The target is the immunity protein Imm1: MANVEAYYKNGAGATMLSSAADVDALVDAVLAEPFENSVIALYSNDRPQTEQGYPDHELRIALYAEAKVGGIRYAGSDRTARGVWYVPGAVSERDEPFYYYQGHDEGWPQDSEVSIEQVRQAIRQFVEDNGARPSGPEWAEWPENVA

The starting binder is a nanobody, numbered sequentially along its chain: QVQLQESGGGLVQAGGSLRLSCAASERISDDYVMGWFRQGPGKEREFAAAINMFSLIPYYADSVKGRFTISRDNDKNTVYLQMNSLKPDDTAVYYCAATVSNPRLSVDEVDEWAYWGQGTQVTVSS

Backbone model:
């Protein structure tokens, strides 16, 4: 059964993920979208929900098809701590790296550009580990001044 | 059960700035979104800005992008709306609002928001 819901396109509803093939199909679909849909929000149904029935975590993925880079952000409890983290990567050549979630712009850390394969691996691990923060990459705390 | 208290409204000349504050009466968990709506004379209440209290992802209406900045005070359950380059069209009652975040939330929709403040008047003179 699909255990991960992904959102990137207004009005389309959730894309359901349960396998590595589903992850690759999602990433390919978002890379083909207009840049206004360049961010994916992912939630695991395997995590406990709040009393109101909502997720206690979020994996957030950015994709920039032209430069063939992306970004990886996690918010929630990883195992022992609650926080907001990202995977450090290359320093962007853009003055302010930004992406769009359903038309809403958001800024990302200057040193947050990772390869598309790193993005695929992070999502696969998120799915395999029931919504935990992926343990494969190294993480840094999300900077306070980036929005 | 959550009560929201706005402050910081007032009269300001066009081109000026104001900072609105909204404090929750009790601790709000990090899984909330807090934000601001506004209602101008003879108009419907419309979205201005919101922030996810946990992820800090902000959202802005097109009419305020680049001029307004939403932020929160760490661990105080307070959000701020910094309003710069104010125009007469920004004249409105500004309402603080809060609701539980979820993947299907449309921040633009008034009916999605569970808790509301009483409003604070902002008047921008020419």

All structures and effects here are computed rather than measured, with each effect drawn from a comparison of predicted interfaces.

What does N102P/R104W do in the binder's CDR3 loop, where neither original residue has known contacts because the starting nanobody cannot be placed reliably?

Prediction: Computed binding goes up sharply, and this variant becomes the parent sequence. P102 rests on target Y54, while W104 lies against target Y7, Y43 and P55 and forms a backbone hydrogen bond with target Y101. Proline may stiffen the loop and tryptophan may suit the aromatic patch, but their contributions are not separated here.

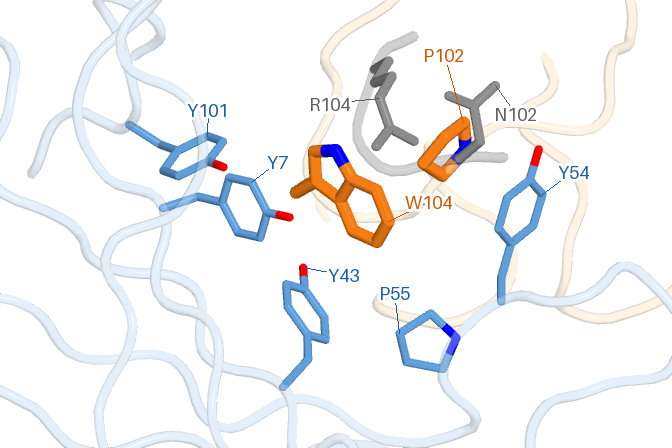
N102P/R104W near target Y7, Y43, Y54, P55 and Y101, with the old binder overlaid on the new pose, old side chains gray, new ones orange and target residues blue. Here and below, any dashes link polar atoms that lie close in one sampled model; the text goes by what most predictions agree on, which may be fewer bonds.

Binder S101 only grazes target Y54. What follows from S101N?

Prediction: Predicted binding is greatly reduced. Asparagine also just grazes Y54, and although contacts appear elsewhere, binder W104 loses target Y43 and P55. The larger side chain probably disturbs the loop.

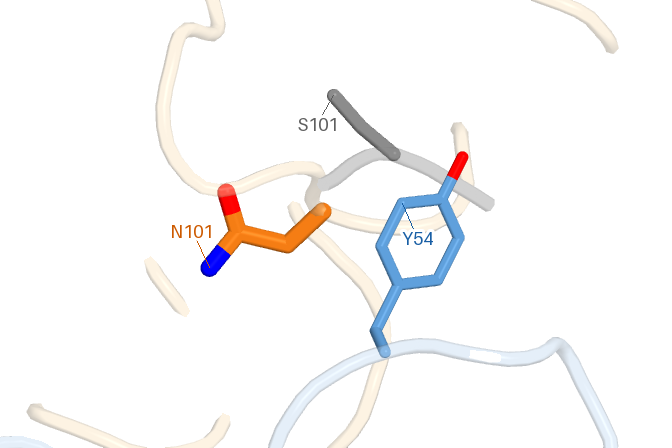
S101N beside target Y54.

In CDR2, binder F54 touches target D56, H57, A75, G76 and R82, while W104 occupies the aromatic patch. How does F54L/W104G fare?

Prediction: Computed binding goes down steeply. L54 retains only target H57, and G104 hardly reaches the target. Losing the tryptophan ring is a plausible cause, though either substitution could contribute.

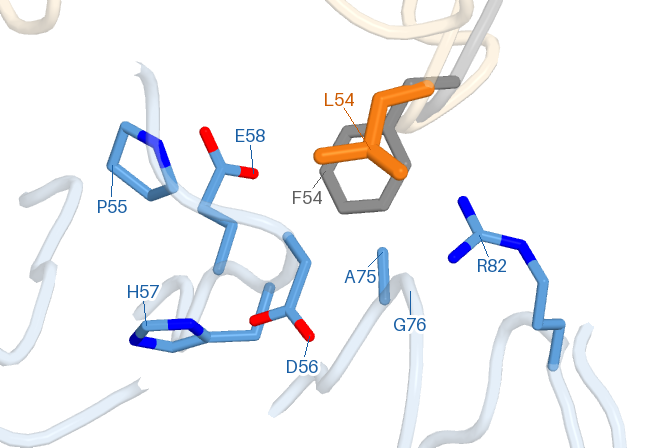
F54L near target D56, H57, A75, G76 and R82.

What about F54R/L56D, which replaces that same phenylalanine and a binder leucine that brushes target R73?

Prediction: Predicted binding falls far below that of the parent sequence, and no reliable complex emerges. Two new charges may be hard to accommodate where nonpolar side chains sat.

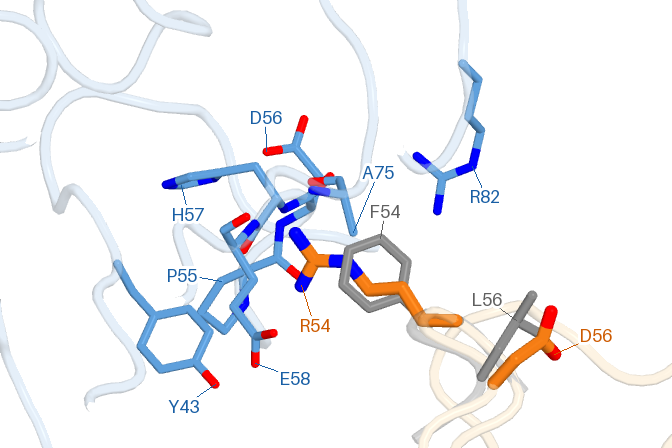
F54R/L56D overlaid on the earlier pose, near target D56, H57, E58 and R82.

Binder V100 lies against target Q52 and Y54, and W104 against target Y7, Y43 and P55. What does V100P/W104G bring?

Prediction: There is a large drop in computed binding. P100 keeps only target Y54, and G104 merely skims target Y7 and Y101. Both variants containing W104G fare badly, which points to the missing ring without isolating it.

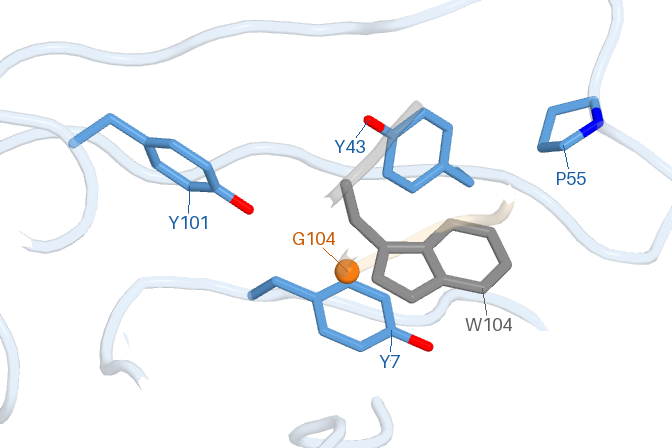
W104G near target Y7, Y43, P55 and Y101.

How does F54L/P102D compare, given that binder F54 covers the surface around target H57 and P102 sits on target Y54?

Prediction: Predicted binding is much reduced, and the binder's placement becomes uncertain. Aspartate may be a poor replacement for proline against a tyrosine ring, but the leucine's share is unknown.

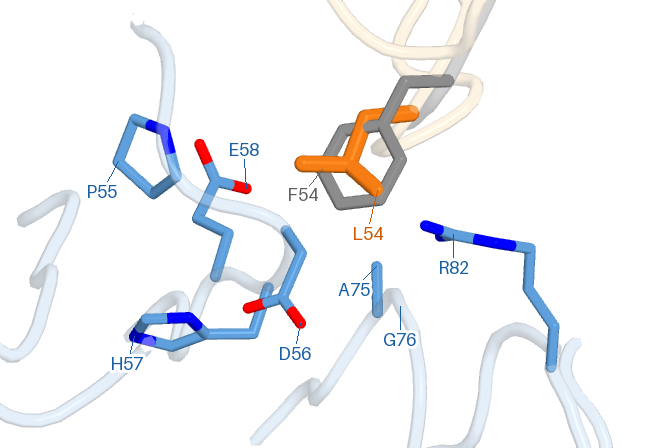
F54L with target D56, H57, A75, G76 and R82.

In CDR1, binder D31 hydrogen bonds to target T50 and nestles against T50 and Q52. What happens with D31L?

Prediction: Computed binding goes down heavily, leaving no dependable pose. Leucine's side chain cannot hydrogen bond, and its nonpolar bulk probably fits this polar target loop badly.

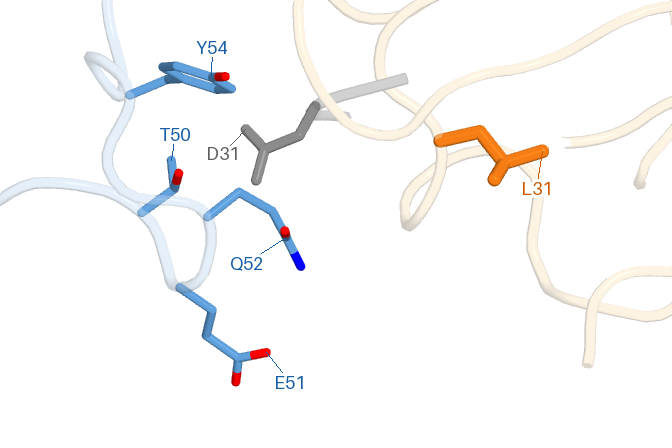
D31L overlaid on the earlier pose, near target T50, E51, Q52 and Y54.

Binder S55 makes a backbone hydrogen bond with target R73. What is the effect of S55T?

Prediction: Predicted binding is improved, and S55T joins the parent sequence. Threonine keeps the bond and adds contact with target E58. Its extra methyl group may fill a small gap, apparently outweighing binder P103's lost hydrogen bond to target Y43 and lost contact with target Y54.

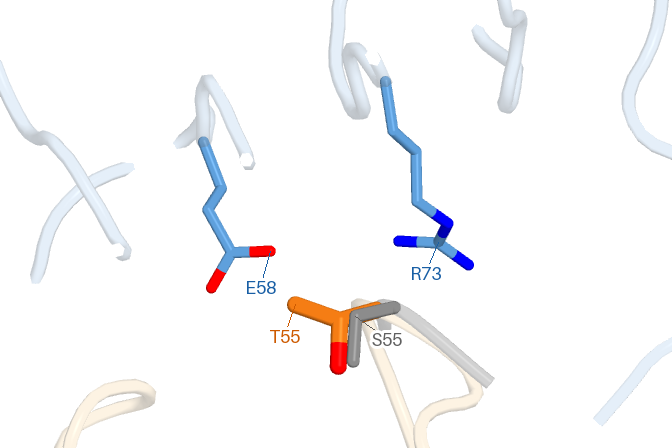
S55T beside target E58 and R73.

With T55 in place, what does F54L do alone at the binder position touching target D56, H57, A75, G76 and R82?

Prediction: Computed binding goes up, so this substitution is carried forward too. Leucine contacts just D56 and H57, and the smaller footprint does not explain the gain. The earlier losses with F54L probably came from its partner substitutions, although those variants also lacked T55.

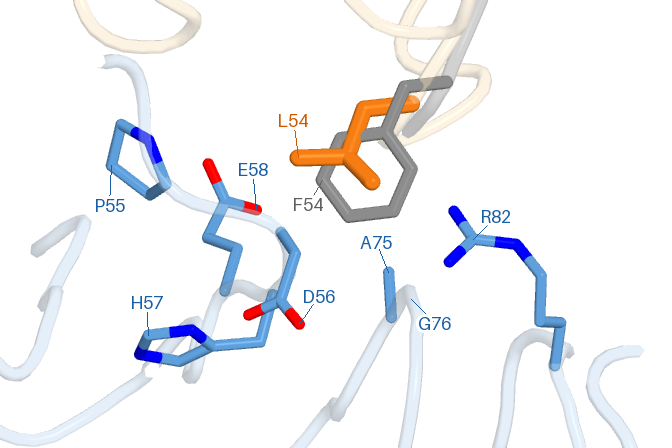
F54L among target D56, H57, A75, G76 and R82.

Binder D31 now meets target T50, Q52 and Y54, and binder Y59 leans on target H104. Where does D31S/Y59F lead?

Prediction: Predicted binding is strongly reduced. S31 keeps the hydrogen bond to target T50 and the contact with Y54 but loses Q52, while F59 stays on target H104. The missing charge or the missing tyrosine hydroxyl could matter; such modest contact changes do not settle it.

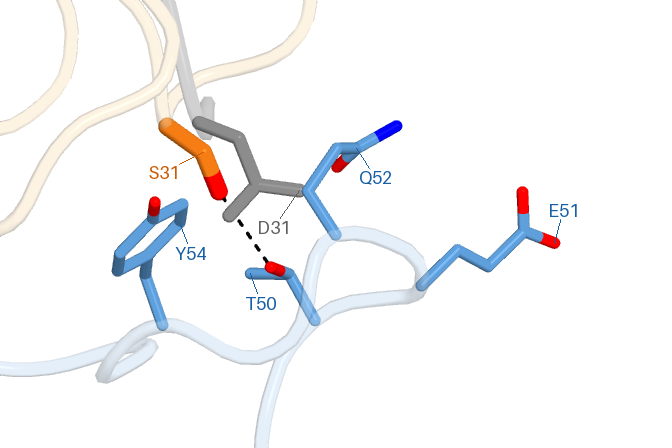
D31S near target T50, E51, Q52 and Y54.

What if P102N returns the binder proline on target Y54 to the original asparagine?

Prediction: Computed binding drops a long way, and the complex can no longer be modelled with confidence. This isolates the proline's importance, which likely lies in shaping CDR3 and offering a nonpolar ring to the tyrosine.

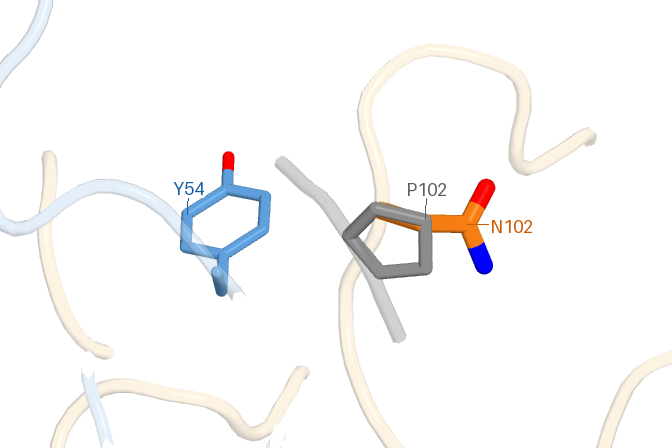
P102N beside target Y54.

And if W104R puts the original arginine in place of the binder tryptophan on target Y7, Y43 and P55?

Prediction: Predicted binding is severely reduced, with no trustworthy placement. A flexible, charged side chain seems unable to replace the broad indole ring. The parent sequence evidently depends on both P102 and W104.

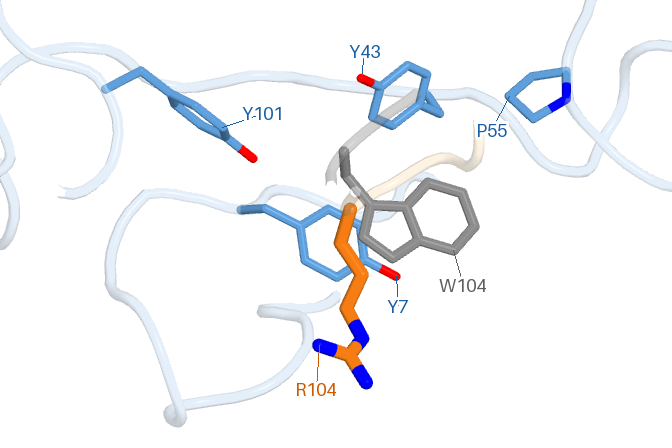
W104R near target Y7, Y43, P55 and Y101.

What comes of D31G, which removes the binder side chain lying against target T50, Q52 and Y54?

Prediction: Computed binding goes down, though less than with the other variants at this position. Glycine loses the hydrogen bond to T50 and scarcely touches the three residues. New hydrogen bonds from binder P103 to target Y43 and binder D108 to target H104 may partly compensate.

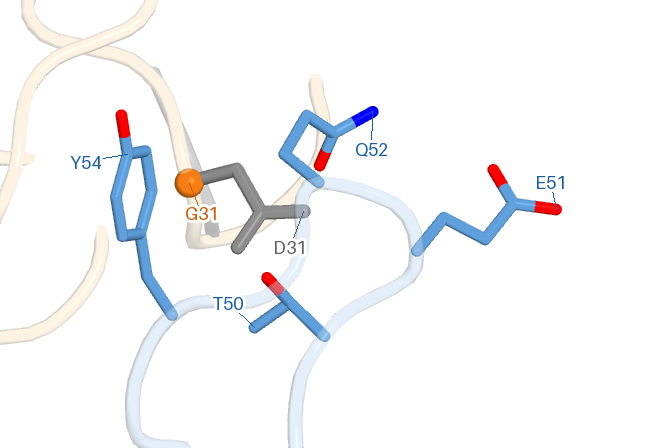
D31G near target T50, E51, Q52 and Y54.

Binder T55 engages target E58 and R73, while binder S106 lightly touches target Y101 and H104. How does T55I/S106Y turn out?

Prediction: A large loss of predicted binding follows, and the pose is uncertain. Both substitutions add bulk and isoleucine removes a hydroxyl, so crowding or lost polarity could be responsible.

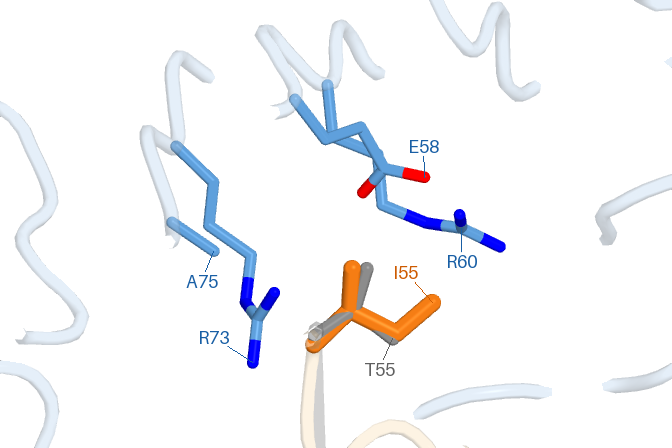
T55I overlaid on the earlier pose, near target E58, R60, R73 and A75.

What does T55E do at the binder threonine that contacts target E58 and shares a backbone hydrogen bond with target R73?

Prediction: Computed binding goes down sharply, and no convincing complex remains. Glutamate is longer and may be repelled by target E58, despite the nearby arginine.

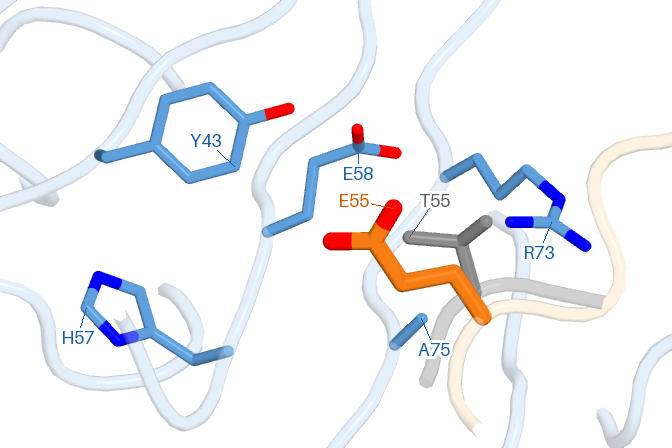
T55E overlaid on the earlier pose, near target H57, E58, R73 and A75.

How does the binder respond to S101T, at the serine in faint contact with target Y54?

Prediction: Predicted binding is greatly reduced. Threonine touches Y54 just as faintly, but binder W104 loses its contact with target P55 and its hydrogen bond to target Y101. As with asparagine, extra bulk here appears to unsettle the tryptophan.

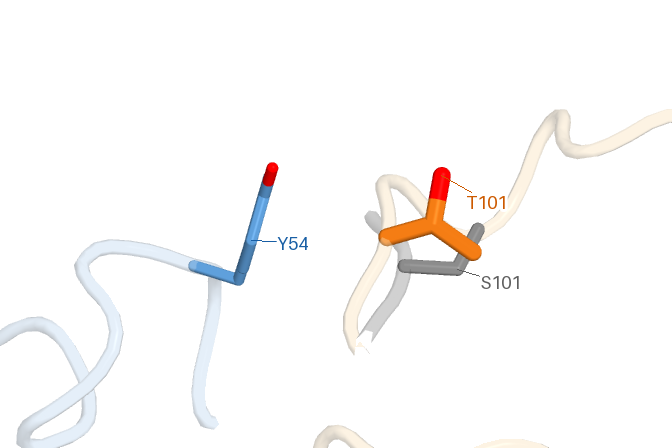
S101T beside target Y54.

What changes with S106L, where the binder serine only just reaches target Y101 and H104?

Prediction: Computed binding is essentially unchanged, and the parent sequence keeps its serine. Leucine settles against both target residues, suggesting that added contact at this spot contributes little.

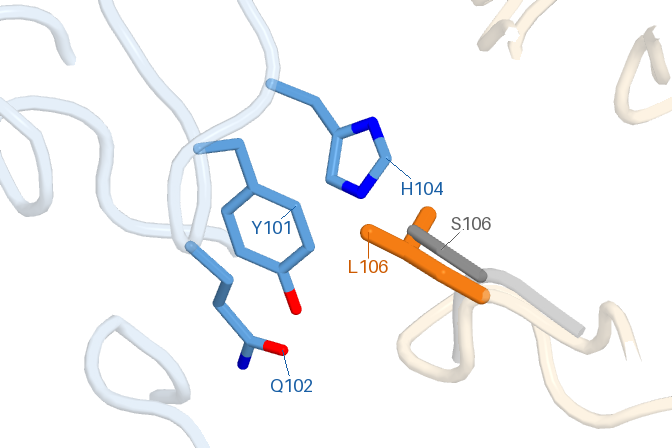
S106L near target Y101, Q102 and H104.

Which design comes out best overall?

It carries F54L/S55T/N102P/R104W, with a confidently modelled interface and far better predicted binding than the start: QVQLQESGGGLVQAGGSLRLSCAASERISDDYVMGWFRQGPGKEREFAAAINMLTLIPYYADSVKGRFTISRDNDKNTVYLQMNSLKPDDTAVYYCAATVSPPWLSVDEVDEWAYWGQGTQVTVSS

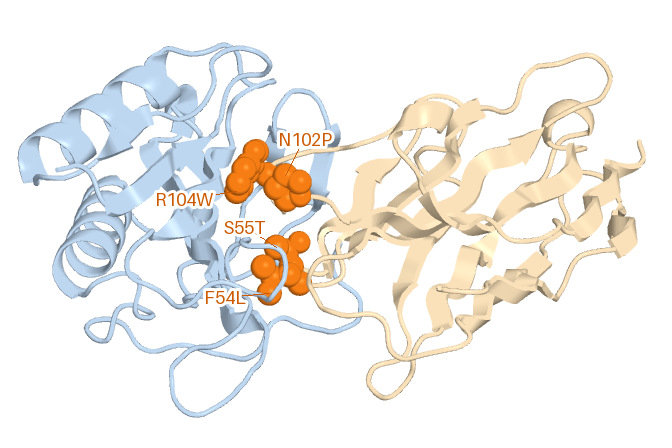
The final complex, with the target pale blue, the binder pale orange and side chains that differ from the start as orange spheres.

What does Imm1 want from a binder?

The predictions favor a CDR3 with tryptophan at 104, against target Y7, Y43 and P55, and proline at 102, against target Y54. Binder V100 and P103 extend this nonpolar surface, and a small serine at 101 seems to keep it in position. In CDR1 they favor aspartate at 31, hydrogen bonded to target T50. In CDR2 they favor leucine at 54, on target D56 and H57, and a compact, neutral threonine at 55, by target E58 and R73. The modelled interface also includes salt bridges from binder D30 to target R82 and binder K65 to target D105, though no variant tests them.

The predictions argue against enlarging binder residue 101, giving up P102 or W104, replacing D31, or placing glutamate at 55. Extra contact alone is a poor guide: leucine at 106 touches more with no computed gain, while leucine at 54 touches less and improves predicted binding.